# Varying a minibinder against a Nocardia WXG100 protein

The target is a WXG100 family type VII secretion target from Nocardia.

Target sequence: MSDILYDKPTMEALFDSLKTEGSKIQGEIEALGTAKDNFLAAMASQGAQDGFQTAHGAVNTELEDTLTKLDQLAAAVENALHRALETDKKIGDGFAAFG

Starting binder: HEKAKREAERARLEAELAELERELARLKRELARIEAELAEIARIAKATEPLGSPEIERSLIKMELARRAELAIVLEEQLKVIRRIVEVEGRLAQ

Predicted complex (target, then binder):
Amino acid sequence: MSDILYDKPTMEALFDSLKTEGSKIQGEIEALGTAKDNFLAAMASQGAQDGFQTAHGAVNTELEDTLTKLDQLAAAVENALHRALETDKKIGDGFAAFG
Amino acid sequence: HEKAKREAERARLEAELAELERELARLKRELARIEAELAEIARIAKATEPLGSPEIERSLIKMELARRAELAIVLEEQLKVIRRIVEVEGRLAQ
């Protein structure tokens, strides 16, 4: 618990790292969606898509779950960064802003 | 000759798929652990909210962001594994 308390420069570095990872994750999500669509289109031309779709149903579920968690993570990080800025302002404003 | 070559490749791809599915299961367990830790942080944040302490709030946000950084790493690994599973399953379907 006591080793989890971070100062402002440490929080800013963490925010920058998460922003970078979030951008990479968004790019990977798009690439995976495109690869999946192309793969399923190719299987449809071979007349095996229904059987393949059943076999790939578990992978598709895992992809959808992962993409949902990535959307939730991106939103949660933006929310947490906003709350951190407001909390830092409250701490700073406690001495500077009376009235 | 060509039949034996195809059978060897298929066996190799099936073994790789099994390894990838085990790795996906491991990553899902790690993700569940991190989500449980985030849920605990949220419970503490709710319980301490009436105190109105910006210092406590800042500490909890730091804990949350650390867990979300770990979560980002796990989800990135999970995407790499899923991408490879799709590739291997595509080759097996040829």

All structures and binding changes described here are computational predictions, not laboratory observations.

## Round 1: L71P+E89F

How does L71P+E89F compare with the starting binder, the first baseline?

Prediction: The pair is predicted to be neutral, so the baseline stays. Binder F89 gives up glutamate's hydrogen bond to target H56 and lies against F52, A55 and V59. Binder P71 touches target L73 more than leucine does, but proline strains helices, so gains and costs may cancel.

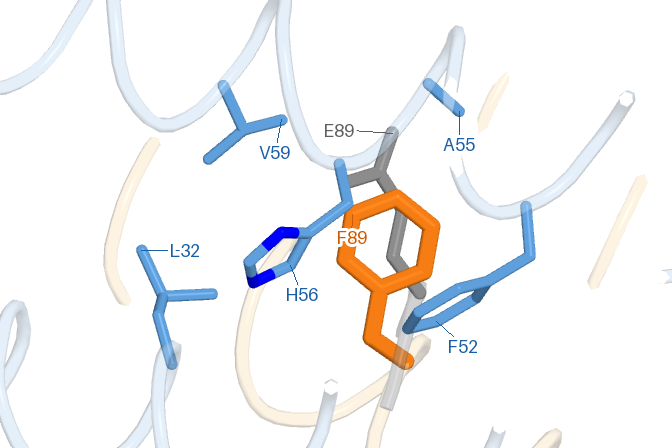
E89F, with the old side chain gray, the new one orange, and target residues including F52, A55, H56 and V59 blue. In every panel, a dashed line is a polar contact in that particular model; the text follows the consensus of the predictions, so the two can differ.

## Round 2: L65F+E89L

What does L65F+E89L do?

Prediction: This variant is predicted to bind better and becomes the baseline. Binder L65 rests on target A80, whereas F65 also reaches L18 and L81. Binder L89 trades the hydrogen bond to target H56 for contact with A55. More nonpolar burial is a plausible reason, though neither mutation can be credited alone.

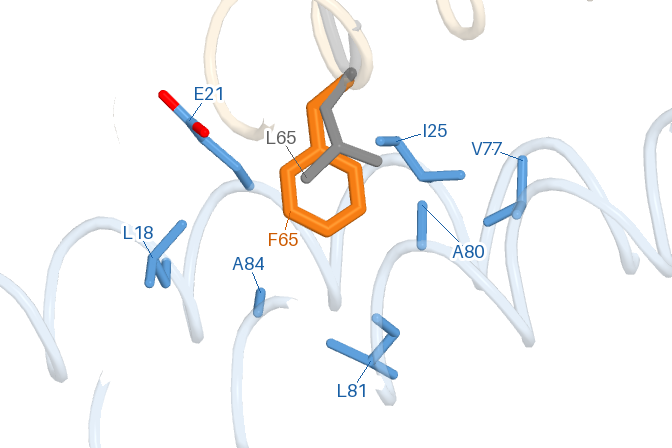
L65F among target L18, A80 and L81.

## Round 3: A93F

Does A93F, near the binder's C-terminus, matter?

Prediction: It is predicted to be harmless but brings no gain, and is not kept. Alanine has no stable partner here, while the ring meets target G51 and F52. Contact at the tip of a helix may be worth little.

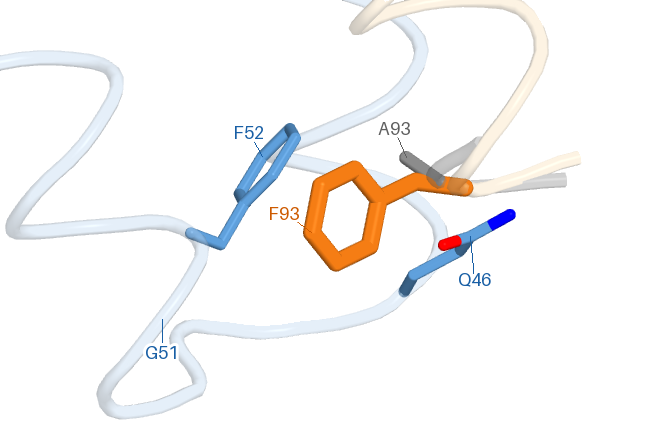
A93F beside target Q46, G51 and F52.

## Round 4: E35W

What follows from E35W in the binder's first helix?

Prediction: The computed effect is neutral, and the baseline stands. The salt bridge to target K69 disappears and tryptophan finds no lasting contact, suggesting that this bridge is dispensable.

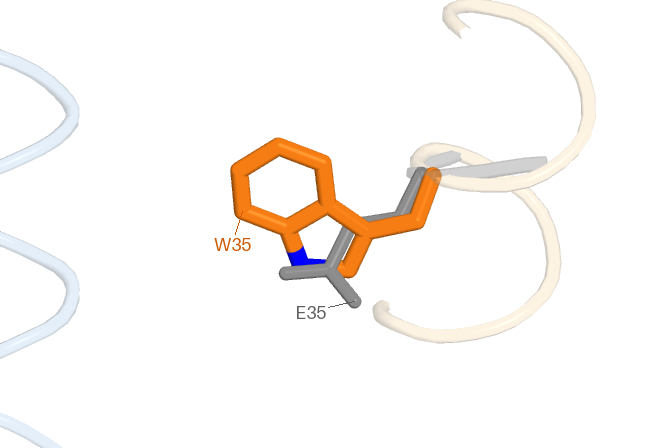
E35W, with no target residue near enough to draw.

## Round 5: R58V+I85Y

How does R58V+I85Y fare?

Prediction: The pair is computed to be unfavorable and is dropped. Binder V58 touches target T87 but cannot replace arginine's salt bridge to D88. Binder Y85 keeps isoleucine's contact with target V59 and adds A55, while binder Q78 loses its hydrogen bond to target T66. The lost polar contacts may outweigh the added packing.

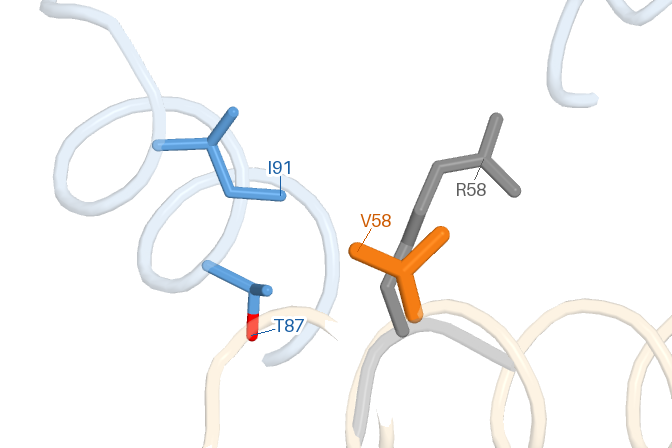
R58V near target T87 and I91.

## Round 6: E76V

What happens when E76V removes a charge from the binder's second helix?

Prediction: The mutation is predicted to be deleterious, so glutamate stays. Binder E76 only grazes target E28, and valine makes no consistent contact. These contacts do not explain the loss.

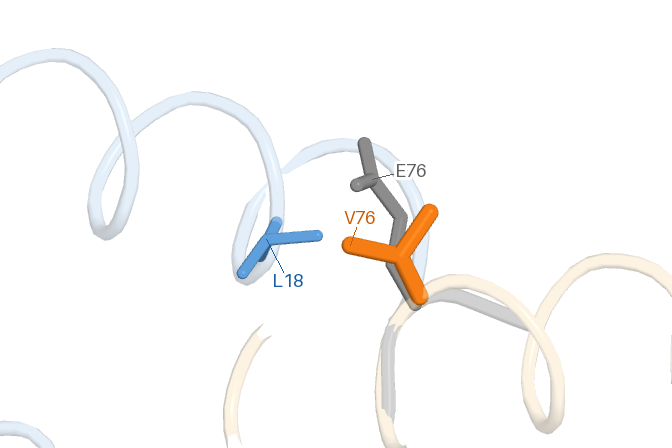
E76V with target L18.

## Round 7: R83E+V86E

How does the target receive R83E+V86E?

Prediction: This variant is predicted to bind worse and is set aside. Binder R83 only brushes target A35, whereas E83 sits near the like charge of target E28. Binder E86 lies against target V59, as valine does, but brings a charge to a nonpolar surface. Either mismatch could be responsible.

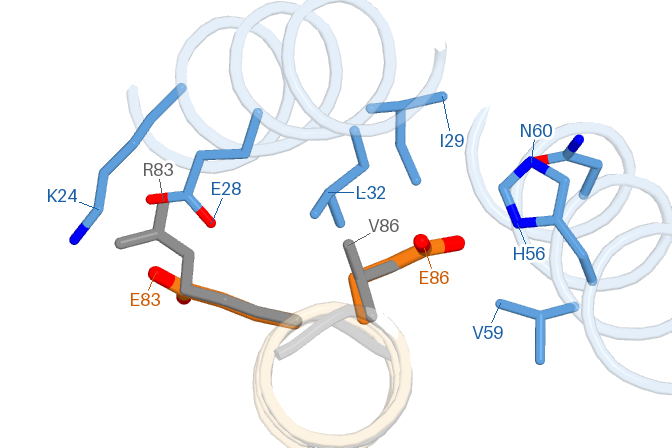
R83E+V86E facing target E28, L32, H56 and V59.

## Round 8: E55T+L75P

What is the effect of E55T+L75P?

Prediction: The pair is predicted to be very harmful and is discarded. In the baseline, binder E55 has no regular partner, while L75 rests against target K69, L70 and L73. The variant cannot be placed reliably on the target, so its contacts are unknown. Proline may distort the main binding helix, though it is not tested alone.

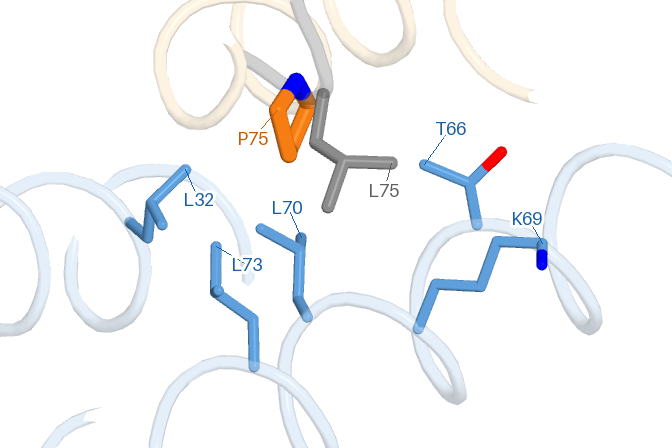
L75P overlaid on the baseline pose, near target K69, L70 and L73.

## Round 9: L31E+A69V

Where does L31E+A69V leave the design?

Prediction: The combination is computed to be favorable and becomes the baseline. Binder E31 retains leucine's contact with target K69 and adds a salt bridge to it, despite the nearby negative D65. Binder V69 reaches target L14, S17 and L18, where alanine has no firm contact. Charge pairing, fuller packing or both may contribute.

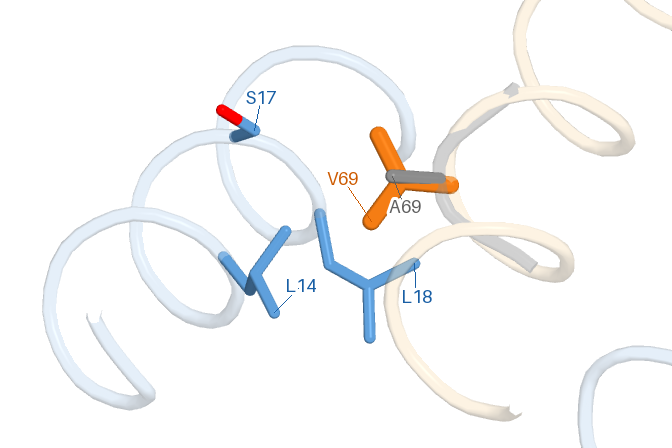
A69V against target L14, S17 and L18.

## Round 10: E35L+V69K

What about E35L+V69K?

Prediction: The pair is predicted to be harmful, and the baseline holds. Binder L35 loses glutamate's marginal contact with target K69. Lysine at binder position 69 still touches target S17 and L18 but loses L14. Since position 35 tolerates tryptophan, a charge beside these leucines is the likelier cause.

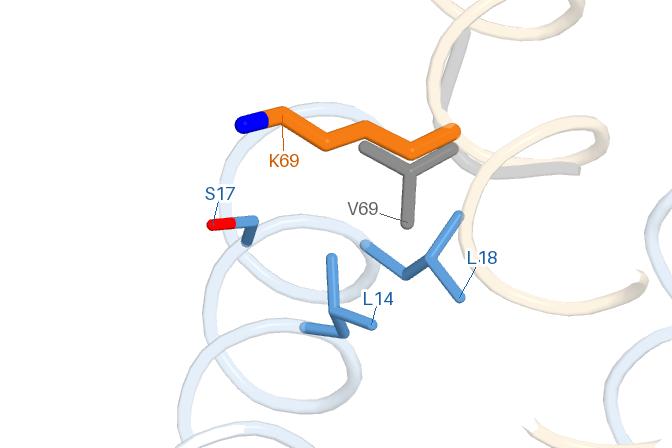
V69K beside target L14, S17 and L18.

## Round 11: K62M+E64H

How does the binder respond to K62M+E64H?

Prediction: It is predicted to bind far worse, so neither mutation is kept. In the baseline, binder K62 hydrogen-bonds to the backbone of target P9 and lies along T10 and M11, while binder E64 forms a salt bridge with target R83. The variant yields no trustworthy complex. Methionine lacks lysine's amine and histidine lacks glutamate's negative charge, so either polar link may be important.

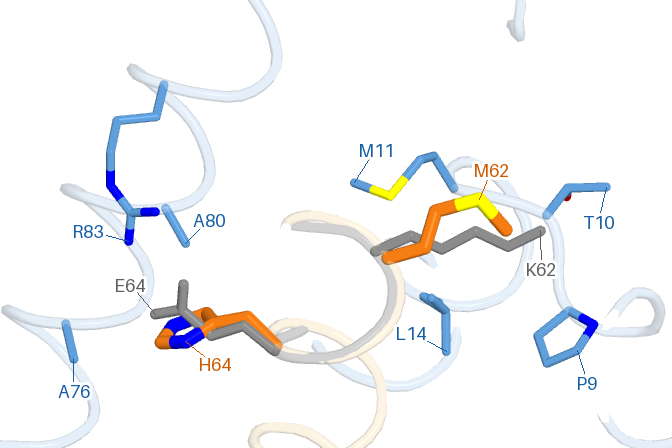
K62M+E64H overlaid on the baseline pose, near target P9, T10, M11 and R83.

## Round 12: V86Y

What does V86Y change?

Prediction: This single mutation is predicted to be beneficial and joins the baseline. Valine already touches target A35, K36, F39 and V59. Tyrosine keeps these, adds L32 and H56, and hydrogen-bonds to H56. Its ring probably fills the space between target helices, with a hydroxyl suited to the histidine. Elsewhere, binder K28 gains hydrogen bonds to target E62 and T66, while binder F65 loses target F15.

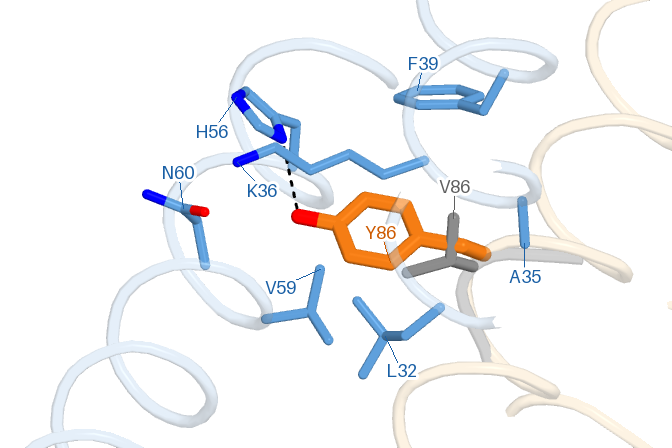
V86Y among target L32, A35, K36, F39, H56 and V59.

## Round 13: E35Y

Does E35Y shift the balance?

Prediction: The variant is predicted to bind about as well, and the baseline is retained. Tyrosine leans on target K69 in place of the salt bridge, again suggesting that this binder position needs no charge.

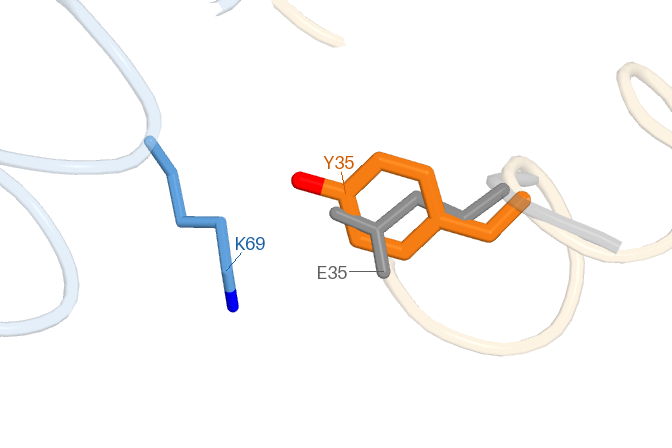
E35Y next to target K69.

## Round 14: L92W

What comes of L92W?

Prediction: It is computed to be neutral, so leucine remains. Both side chains contact target F52, and the larger ring finds no further partner. A few packing contacts elsewhere lapse without evident cost.

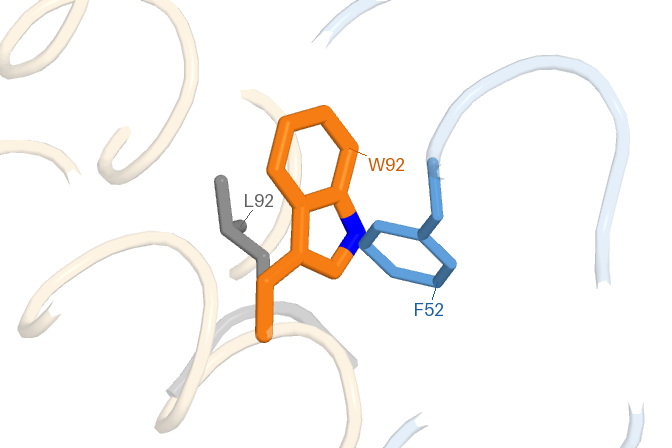
L92W next to target F52.

## Round 15: E35D+L75E

How does E35D+L75E compare?

Prediction: The pair is predicted to be harmless, though it does not replace the baseline. Binder D35 preserves the salt bridge to target K69. Binder E75 keeps leucine's contact with target L70 but loses T66 and K69. This tolerance suggests that round 8 reflects backbone disruption more than the loss of leucine.

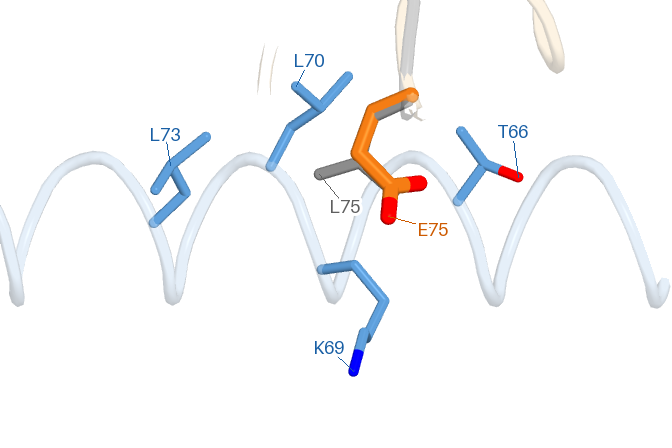
L75E near target T66, K69, L70 and L73.

## Round 16: K28R+Q78H

What results from K28R+Q78H?

Prediction: The predicted effect is neutral, and the baseline is unchanged. Binder R28 keeps lysine's salt bridge to target E62, loses its links to D65 and T66, and approaches the positive K69. Binder H78 preserves glutamine's hydrogen bond to target T66 and adds packing against E62 and T66, perhaps offsetting those losses.

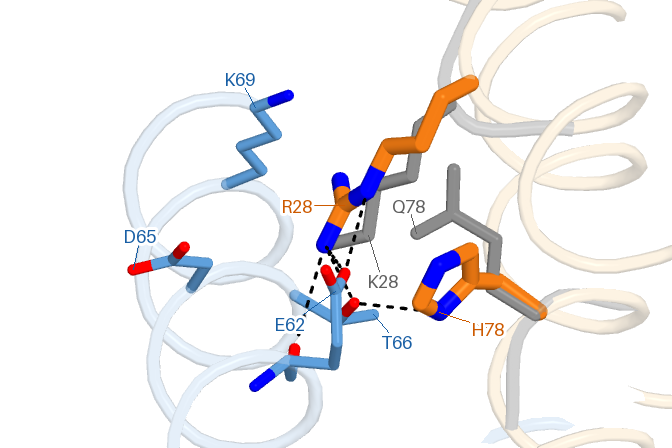
K28R+Q78H facing target E62, D65, T66 and K69.

## What this target wants from a binder

The best design is the round 12 variant, carrying L31E+L65F+A69V+V86Y+E89L. It is predicted to bind far better than the start, with a confidently modelled interface.

Final sequence: HEKAKREAERARLEAELAELERELARLKREEARIEAELAEIARIAKATEPLGSPEIERSLIKMEFARRVELAIVLEEQLKVIRRIYEVLGRLAQ

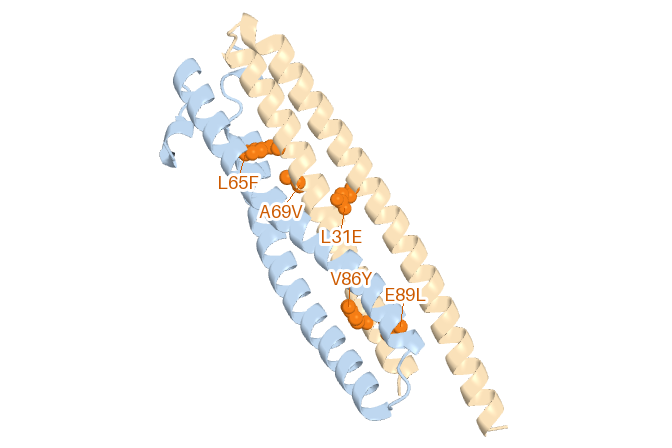
The final complex, with the target pale blue, the binder pale orange, and side chains that differ from the start as orange spheres.

The predictions favor a largely nonpolar face along the binder's second helix. The clearest case is tyrosine at 86, spanning target L32, F39 and V59 and hydrogen-bonding to H56. An aromatic at binder position 65 and aliphatic side chains at 69 and 89 also appear suitable, although each arrives with a second mutation.

Around this face, the predictions favor complementary charges: binder R58, K62 and E64 opposite target D88, D7 and R83, and binder E31 opposite target K69, all on evidence from paired mutations. Binder E76 is preferred to valine for unclear reasons. Position 35 is permissive, and larger rings at 92 or 93 add nothing.

The predictions argue against proline at binder position 75, acidic residues at 83 and 86 together, and probably lysine at 69.